# Editing an antibody Fv against an ESX-1 secretion-associated protein

The target is an ESX-1 secretion-associated protein from Mycobacterium.

Target sequence: MYTDAALEQAVAEFAELDRVERIGETRGHLLTHLSDAVKALHKAASSLEQLRSNTVYDVEFVDGRDGRDVATFLDDSIRNTRAAYAVAHAVIDRETP

Starting antibody Fv: VH: QVQLQESGPGLVKPSQTLSLTCTVSAYSITNYAYWNWIRQHPGKGLEWIGYINYRGSTNYNPSLKSRVTISRDTSKNQFSLKLSSVTAADTAVYYCARIQPPIPFDSWGQGTTLTVSS VL: DIQMTQSPSSLSASVGDRVTITCRASQNIGDKLAWYQQKPGKVPKPLIYSADVLLSGVPSRFSGSGSGTDFTLTISSLQPEDVATYFCHQYSSEPYTFGAGTKLELK

This is the structural model for those sequences.
């Protein structure tokens, strides 16, 4: 015979299983999005390199201060995004035996 | 930024144990990464030997697993390869290399040549 | 183990030529494929990961394509400094495996 307390316990246990599943899915999305961000930043860096190698290239853009700033910020962004990925992965691994 | 450097003997006799060490600079081996050994036989392609990761867990190529041990010394920021019972078939250039996902093998050592000869 | 079949094993081309190197995986690896350049006496240098993403500092004449089992590295206009051996590498599953390499030479 189920009591009101037994029913409430079963509902709470189901809610906990669902919560754990949602956390796992959200962790996966975080890692996927950070990985995609690193790829996008590398593609941006490739576009900048294409501008540098084009024979009709705008020398003031890449050789000037603004062009050097773009390259520097891209390199920094890649490094920081990879660091974010590494930290996120390490935290997830620490919480998973 | 991260730099890897192999060290070890250039020559080992058959049946001995090969021992190589990789010294890592500018990145702690306990931070998220996988620390790999890869070898390249004369005139051939590359063969993955195995890794030790940032938590100390190892995984080895099944073709070599019975002879391979990879270990680390976190106080020296080093990881090492031991390959037992070597033969002439183990003559190769040995590299250490890092994987920091999502990018595979993003940093390589210079490689060290090992010759197995009597 | 996932076998990586790389072709051709060698080729000769002239400066300015479009060069194509292929790599086939024995099973689906998604986009988990990288390309490396190795010059004689040097360490492998990563060029491309995730099938089509160039690493920083890689010249834009290099490109990659493919997914699943069939992959291609293309050099749009060969330069003298591109003389090297090129390897593909799958990192979808362990053990990690490499193609046998393609030796690219100038005519």

Every structure and binding effect described here is a computed prediction, not a measurement.

Variant 1. Two heavy-chain edits come together: H:tyrosine 32 to leucine in CDR-H1 and H:glutamine 100 to glutamate in CDR-H3. (H: and L: mark the antibody's heavy and light chains, each numbered sequentially; target residues have no prefix.) The starting design cannot be placed reliably on the target, so the old contacts are unknown. The predicted effect on binding, judged against the start, is a reduction. The variant cannot be placed either, and neither edit can be singled out. The start remains the running best.

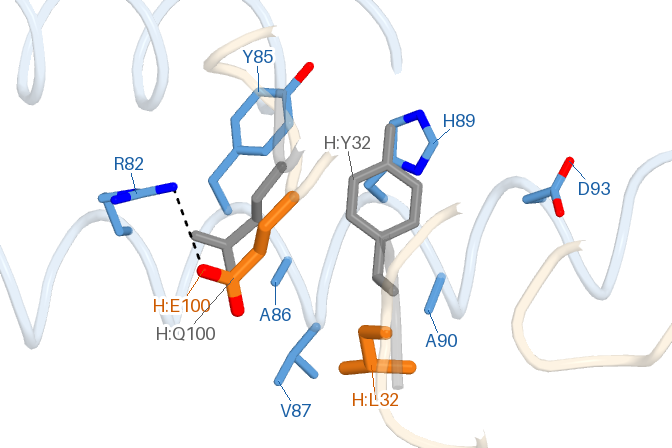
H:tyrosine 32 to leucine and H:glutamine 100 to glutamate near target Arg82, Ala86 and His89, with old side chains gray, new ones orange and target residues blue. Dashes in these pictures mark polar contacts in a single prediction; only those that persist from model to model count as bonds in the text.

Variant 2. The edit is H:tyrosine 32 to serine, replacing a ring of unknown contacts with a small polar group. Per the model, binding moves neither up nor down relative to the running best. The serine rests against target Ala86, but there is no earlier pose to compare with. The edit is dropped.

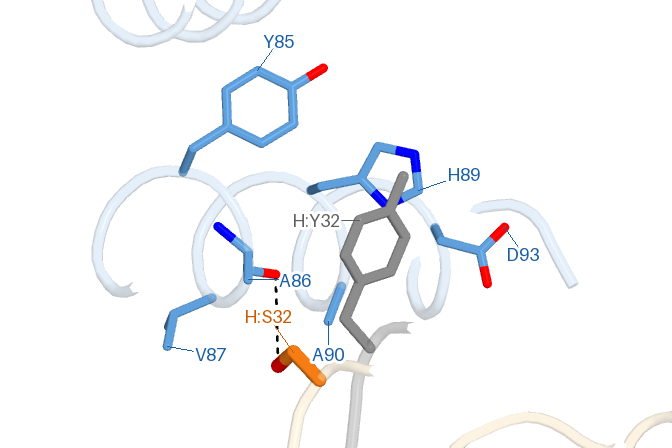
H:tyrosine 32 to serine, with target Tyr85, Ala86 and His89.

Variant 3. In CDR-H3, H:isoleucine 103 to leucine alters another residue whose contacts are unknown. This variant's predicted affinity rises above that of the running best. The antibody now has a defined pose, with the leucine against target His42 and Arg82. The two side chains are alike in size and hydrophobicity, so moving the branch away from the backbone may simply give a better fit. This becomes the running best.

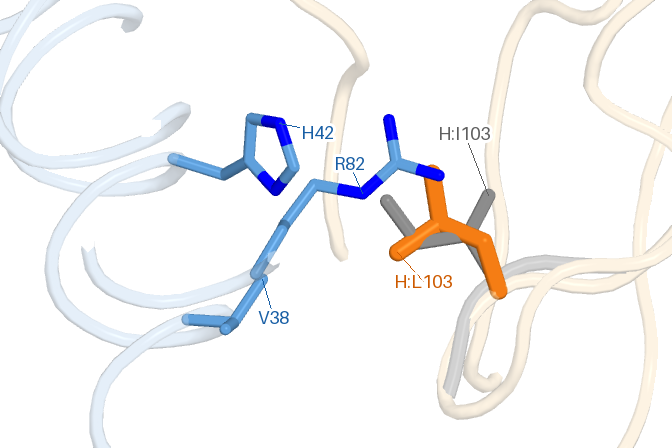
H:isoleucine 103 to leucine, with target Val38, His42 and Arg82.

Variant 4. H:tyrosine 32 to glutamate is paired with L:leucine 54 to proline in CDR-L2. The tyrosine lies against target Tyr85, Ala86 and His89 and hydrogen-bonds to His89, while the leucine grazes His42 and Ser46. Following these edits, the binder is expected to hold the target about as tightly as the running best. The glutamate contacts Ala86, Val87 and Ala90, and the proline meets Ser46. H:Arg55 trades a hydrogen bond to the Asp93 backbone for a salt bridge with that residue, and H:Gln100 gains a backbone hydrogen bond to Arg82. These gains may offset the lost ring. Neither edit is kept.

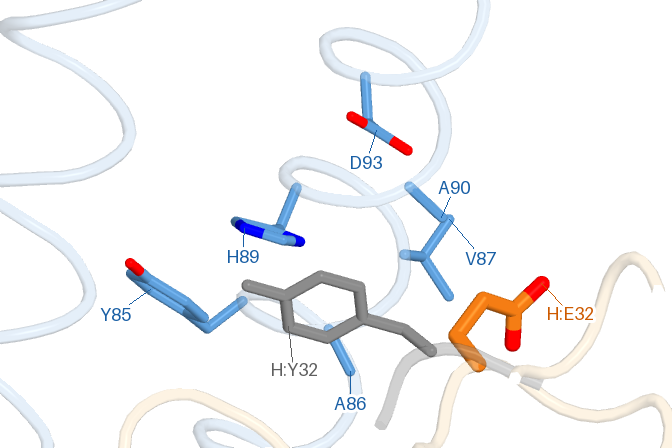
H:tyrosine 32 to glutamate, with target Ala86, Val87, His89 and Ala90.

Variant 5. H:tyrosine 32 to glutamine puts an uncharged amide where the ring meets target Tyr85, Ala86 and His89. The computed effect on binding, judged against the running best, is neutral. The glutamine contacts Ala86, Val87 and Ala90. H:Arg55 again forms a salt bridge with Asp93 but also presses against the similarly charged Arg94, and H:Tyr54 loses its hydrogen bond to Asp93. Gains and losses plausibly cancel, and the edit is dropped.

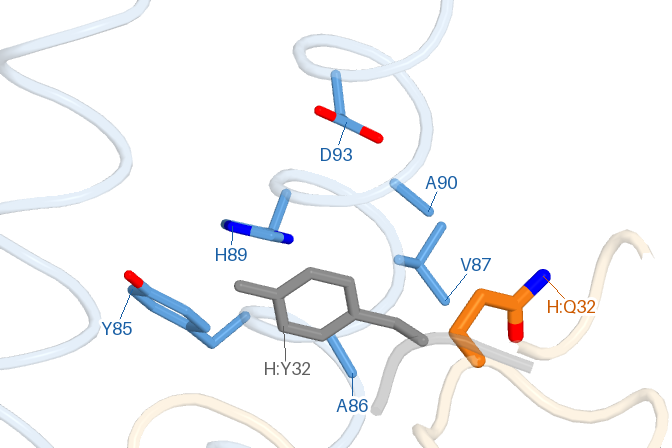
H:tyrosine 32 to glutamine, with target Ala86, Val87, His89 and Ala90.

Variant 6. H:tyrosine 32 to asparagine replaces the same ring, hydrogen-bonded to target His89, with a shorter amide. Modelled binding moves neither up nor down relative to the running best. The asparagine touches Ala86 and Ala90, while the H:Arg55 salt bridge and H:Gln100 backbone bond of variant 4 reappear. This patch of helix seems to accept several side-chain shapes. The tyrosine stays.

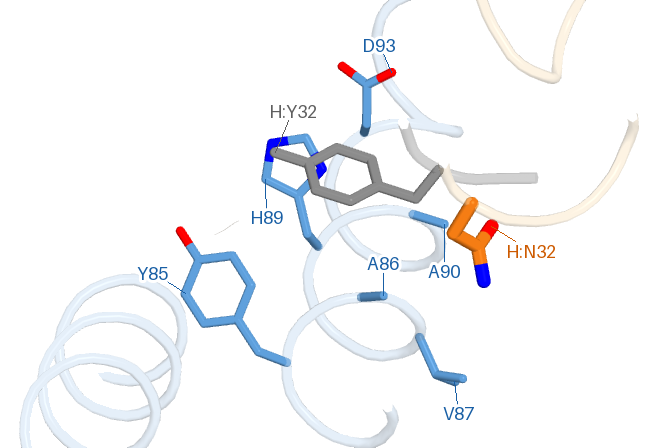
H:tyrosine 32 to asparagine, with target Ala86, His89 and Ala90.

Variant 7. L:serine 56 to glycine removes a CDR-L2 side chain that only brushes target His42, Asp75 and Ile78. The variant's predicted affinity stays level with the running best. Glycine keeps just a faint contact with His42, suggesting that the serine contributes little. The edit is not kept.

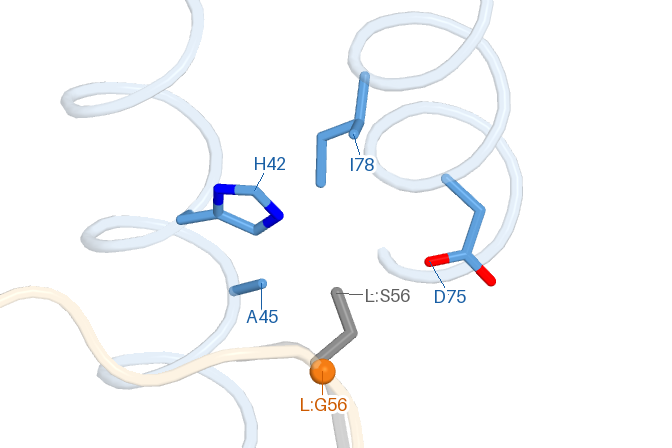
L:serine 56 to glycine, with target His42, Asp75 and Ile78.

Variant 8. L:leucine 54 to tyrosine enlarges a residue in marginal contact with target His42 and Ser46. Following this edit, the binder is predicted to bind about as tightly as the running best. The ring settles against Ser46, as the proline does in variant 4. Similar results from such different residues suggest an undemanding position, and the leucine stays.

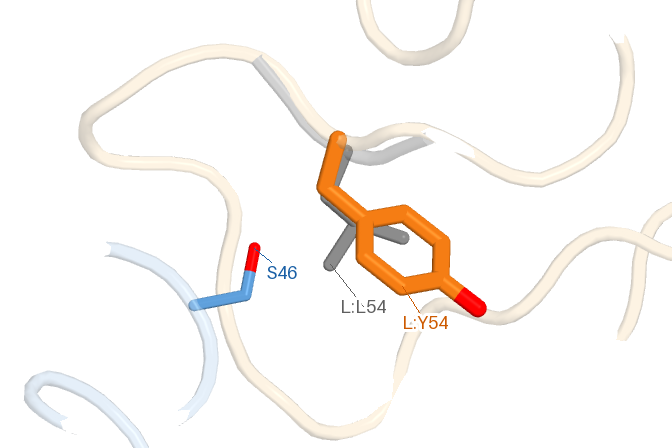
L:leucine 54 to tyrosine, with target Ser46.

Variant 9. Two CDR-L2 neighbours change: L:leucine 55 to phenylalanine and L:serine 56 to leucine. Both old residues skim target His42, and the serine also skims Asp75 and Ile78. The predicted effect on binding, judged against the running best, is an improvement. The phenylalanine makes no consistent target contact, the new leucine lightly touches His42, Ala45, Asp75 and Ile78, and H:Pro102 loses contact with Val38. Extra hydrophobic surface may help, but these contacts do not clearly explain the gain, and neither edit can take sole credit. Both are carried forward.

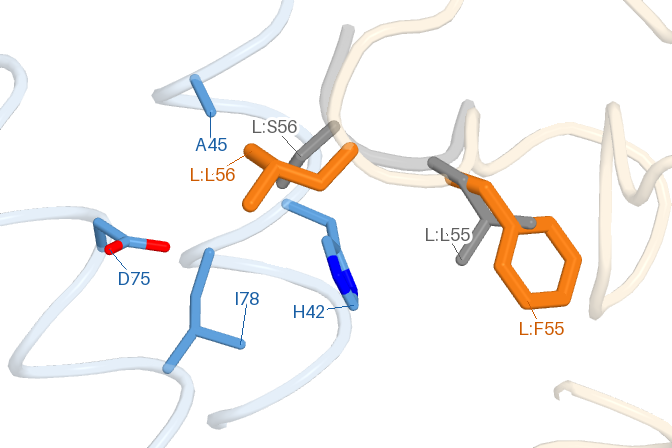
L:leucine 55 to phenylalanine and L:serine 56 to leucine, with target His42, Ala45, Asp75 and Ile78.

Variant 10. H:proline 101 to lysine changes a CDR-H3 residue that just reaches target Tyr85. Per the model, binding moves upward relative to the running best. The lysine lies against Tyr85, and its long, flexible chain probably covers that residue better than proline can. H:Arg55 also gains its salt bridge with Asp93, although that bridge accompanies neutral results in variants 4 to 6. The lysine joins the running best.

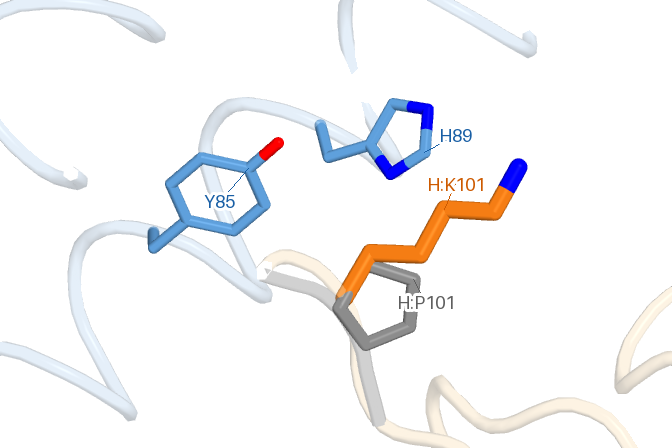
H:proline 101 to lysine, with target Tyr85 and His89.

Variant 11. L:valine 53 to arginine replaces a CDR-L2 residue nestled against target Lys39 and His42. The variant's predicted affinity sinks far below that of the running best. No reliable pose remains, so the new contacts are unknown. A long, positive side chain probably crowds this spot and is repelled by target Lys39 and Lys43. The valine stays.

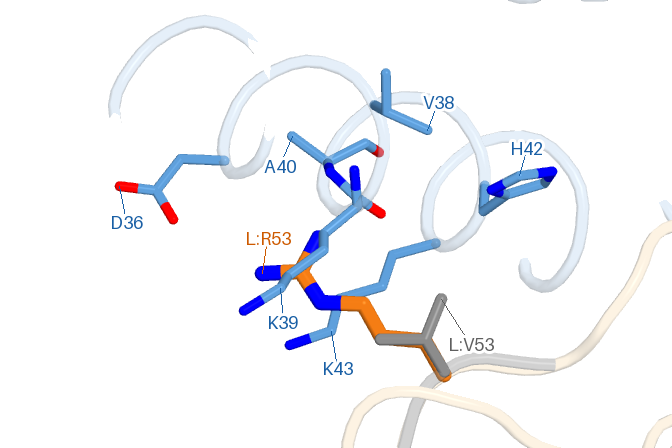
L:valine 53 to arginine, overlaid on the running best's pose, with target Lys39, His42 and Lys43.

Variant 12. H:aspartate 106 to tyrosine changes a CDR-H3 residue that forms a salt bridge with target Arg82. Following this edit, the binder is expected to bind less tightly than the running best. The tyrosine finds no lasting target contact. Also lost are the hydrogen bond from H:Gln100 to Arg82 and the salt bridge from L:Asp52 to Lys43. New packing elsewhere, on His42 and Lys43, apparently cannot replace the charge pairs. The edit is dropped.

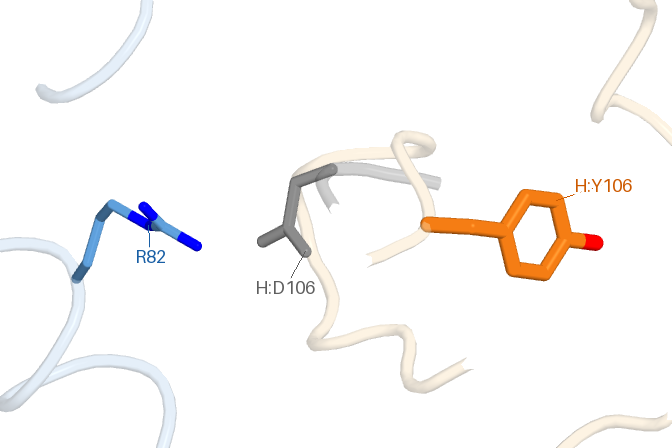
H:aspartate 106 to tyrosine, with target Arg82.

Variant 13. H:tyrosine 54 to valine alters a CDR-H2 residue that rests on target Ala90 and hydrogen-bonds to Asp93. The computed effect on binding, judged against the running best, is a large reduction. The valine has no stable contact with the target, and the pose shifts. Tyrosine's reach and hydroxyl likely help anchor this end of the interface, and it is retained.

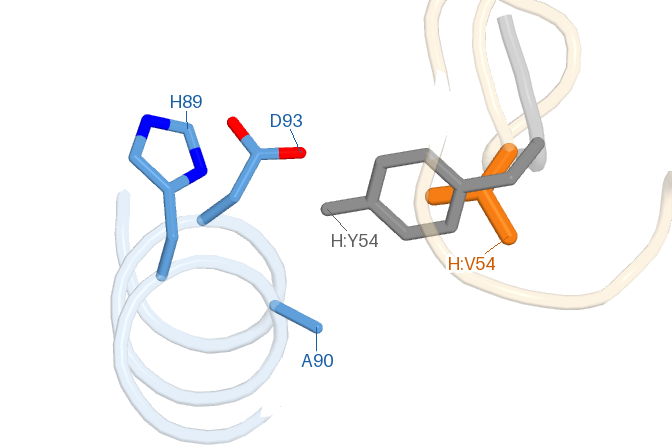
H:tyrosine 54 to valine, with target His89, Ala90 and Asp93.

Variant 14. H:tyrosine 32 to glycine removes the ring, which now contacts target Ala86 and His89 and hydrogen-bonds to the latter. Modelled binding moves downward relative to the running best. Glycine only grazes Ala86 and Ala90, and the salt bridge between L:Asp52 and Lys43 disappears, although H:Tyr54 and H:Gln100 gain packing. The polar replacements tolerated in earlier designs all keep a side chain against the helix, whereas glycine offers none and may loosen the loop. The edit is dropped.

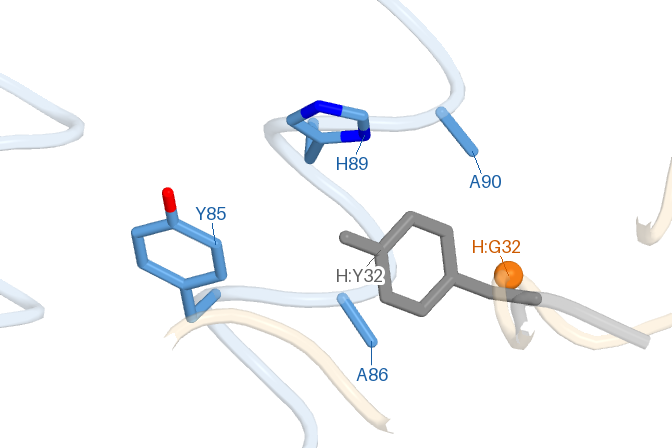
H:tyrosine 32 to glycine, with target Ala86, His89 and Ala90.

Variant 15. H:aspartate 106 to glutamate lengthens the salt-bridge partner of target Arg82 by one carbon. The variant's predicted affinity rises above that of the running best. The bridge persists, and Arg82 is no longer close to the positive H:Arg98. H:Gln100 now bonds to Arg82 through a backbone hydrogen bond, and L:Val53 gains contact with Lys43. The longer acid may hold Arg82 where it meets less repulsion. This becomes the running best.

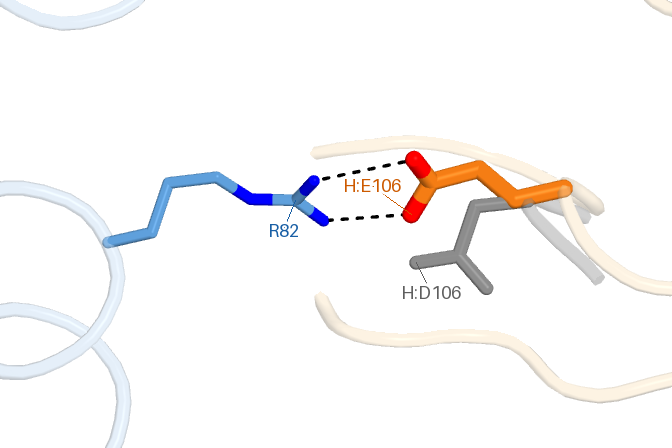
H:aspartate 106 to glutamate, with target Arg82.

Variant 16. H:leucine 103 to tyrosine puts an aromatic ring where the leucine leans on target Arg82. Following this edit, the binder is predicted to bind far less tightly than the running best. The tyrosine contacts Val38, His42 and Arg82 and hydrogen-bonds to His42. However, H:Tyr34 loses contact with His89, L:Val53 loses contact with Lys43, and H:Gln100 exchanges its backbone bond to Arg82 for another hydrogen bond. The ring may act as a wedge, gaining local contacts at the expense of the wider fit. The leucine stays.

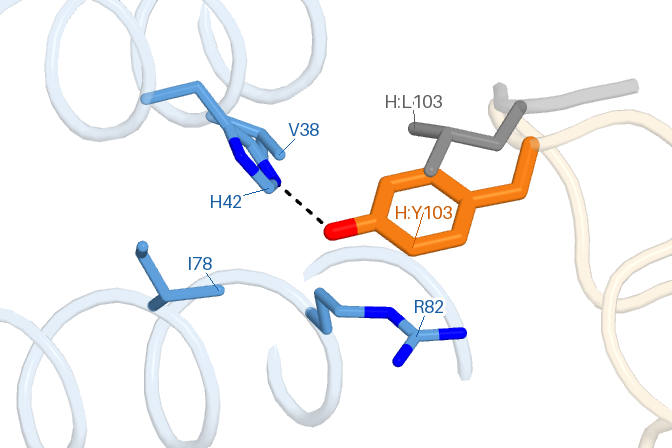
H:leucine 103 to tyrosine, with target Val38, His42 and Arg82.

Variant 17. H:glutamine 100 to glutamate, this time alone, adds a negative charge to a residue with a backbone hydrogen bond to target Arg82. The predicted effect on binding, judged against the running best, is neutral. The glutamate keeps that bond and adds a salt bridge to Arg82, but H:Lys101 loses its packing on Tyr85. With H:Glu106 already paired to Arg82, a second acid may add too little to outweigh that loss. The edit is not kept.

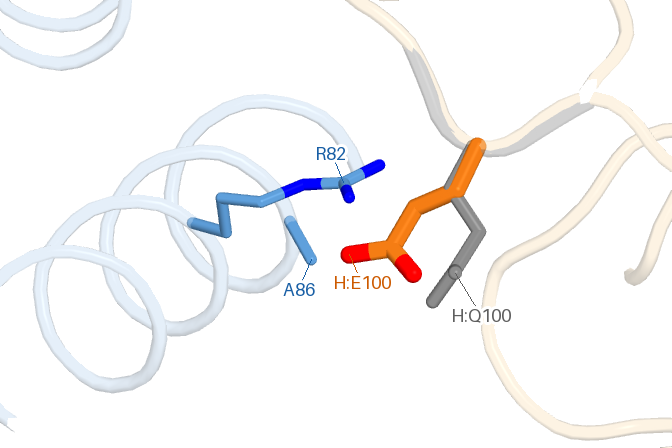
H:glutamine 100 to glutamate, with target Arg82 and Ala86.

The overall best is variant 15, which differs from the start by carrying H:Lys101, H:Leu103, H:Glu106, L:Phe55 and L:Leu56. It is predicted to bind far better than the starting design, with moderate confidence in the modelled interface.

Final sequence: VH: QVQLQESGPGLVKPSQTLSLTCTVSAYSITNYAYWNWIRQHPGKGLEWIGYINYRGSTNYNPSLKSRVTISRDTSKNQFSLKLSSVTAADTAVYYCARIQKPLPFESWGQGTTLTVSS VL: DIQMTQSPSSLSASVGDRVTITCRASQNIGDKLAWYQQKPGKVPKPLIYSADVLFLGVPSRFSGSGSGTDFTLTISSLQPEDVATYFCHQYSSEPYTFGAGTKLELK

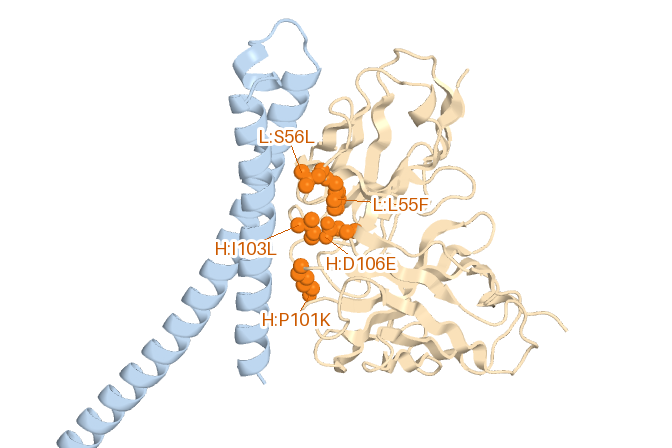
The whole final complex, with the target pale blue, the binder pale orange and side chains that differ from the start as orange spheres.

Against this helical surface, the predictions favor a CDR-H3 fitted around target Arg82 and Tyr85. That means an acid at H:106, preferably glutamate, leucine rather than isoleucine or tyrosine at H:103, and lysine rather than proline at H:101. Further along the helix, they favor tyrosine at H:54 to reach Ala90 and Asp93, where H:Arg55 also forms a salt bridge. H:32 accepts tyrosine or several smaller polar side chains.

On the light chain, the predictions favor a compact hydrophobic residue at L:53, against target Lys39, His42 and Lys43, along with the phenylalanine and leucine pair at L:55 and L:56. L:Asp31 and L:Asp52 pair with the two target lysines and L:Tyr49 hydrogen-bonds to His42, though no edit tests them. The changes to avoid are a long positive residue at L:53, a bulky ring at H:103, an uncharged ring at H:106, a short side chain at H:54 and glycine at H:32.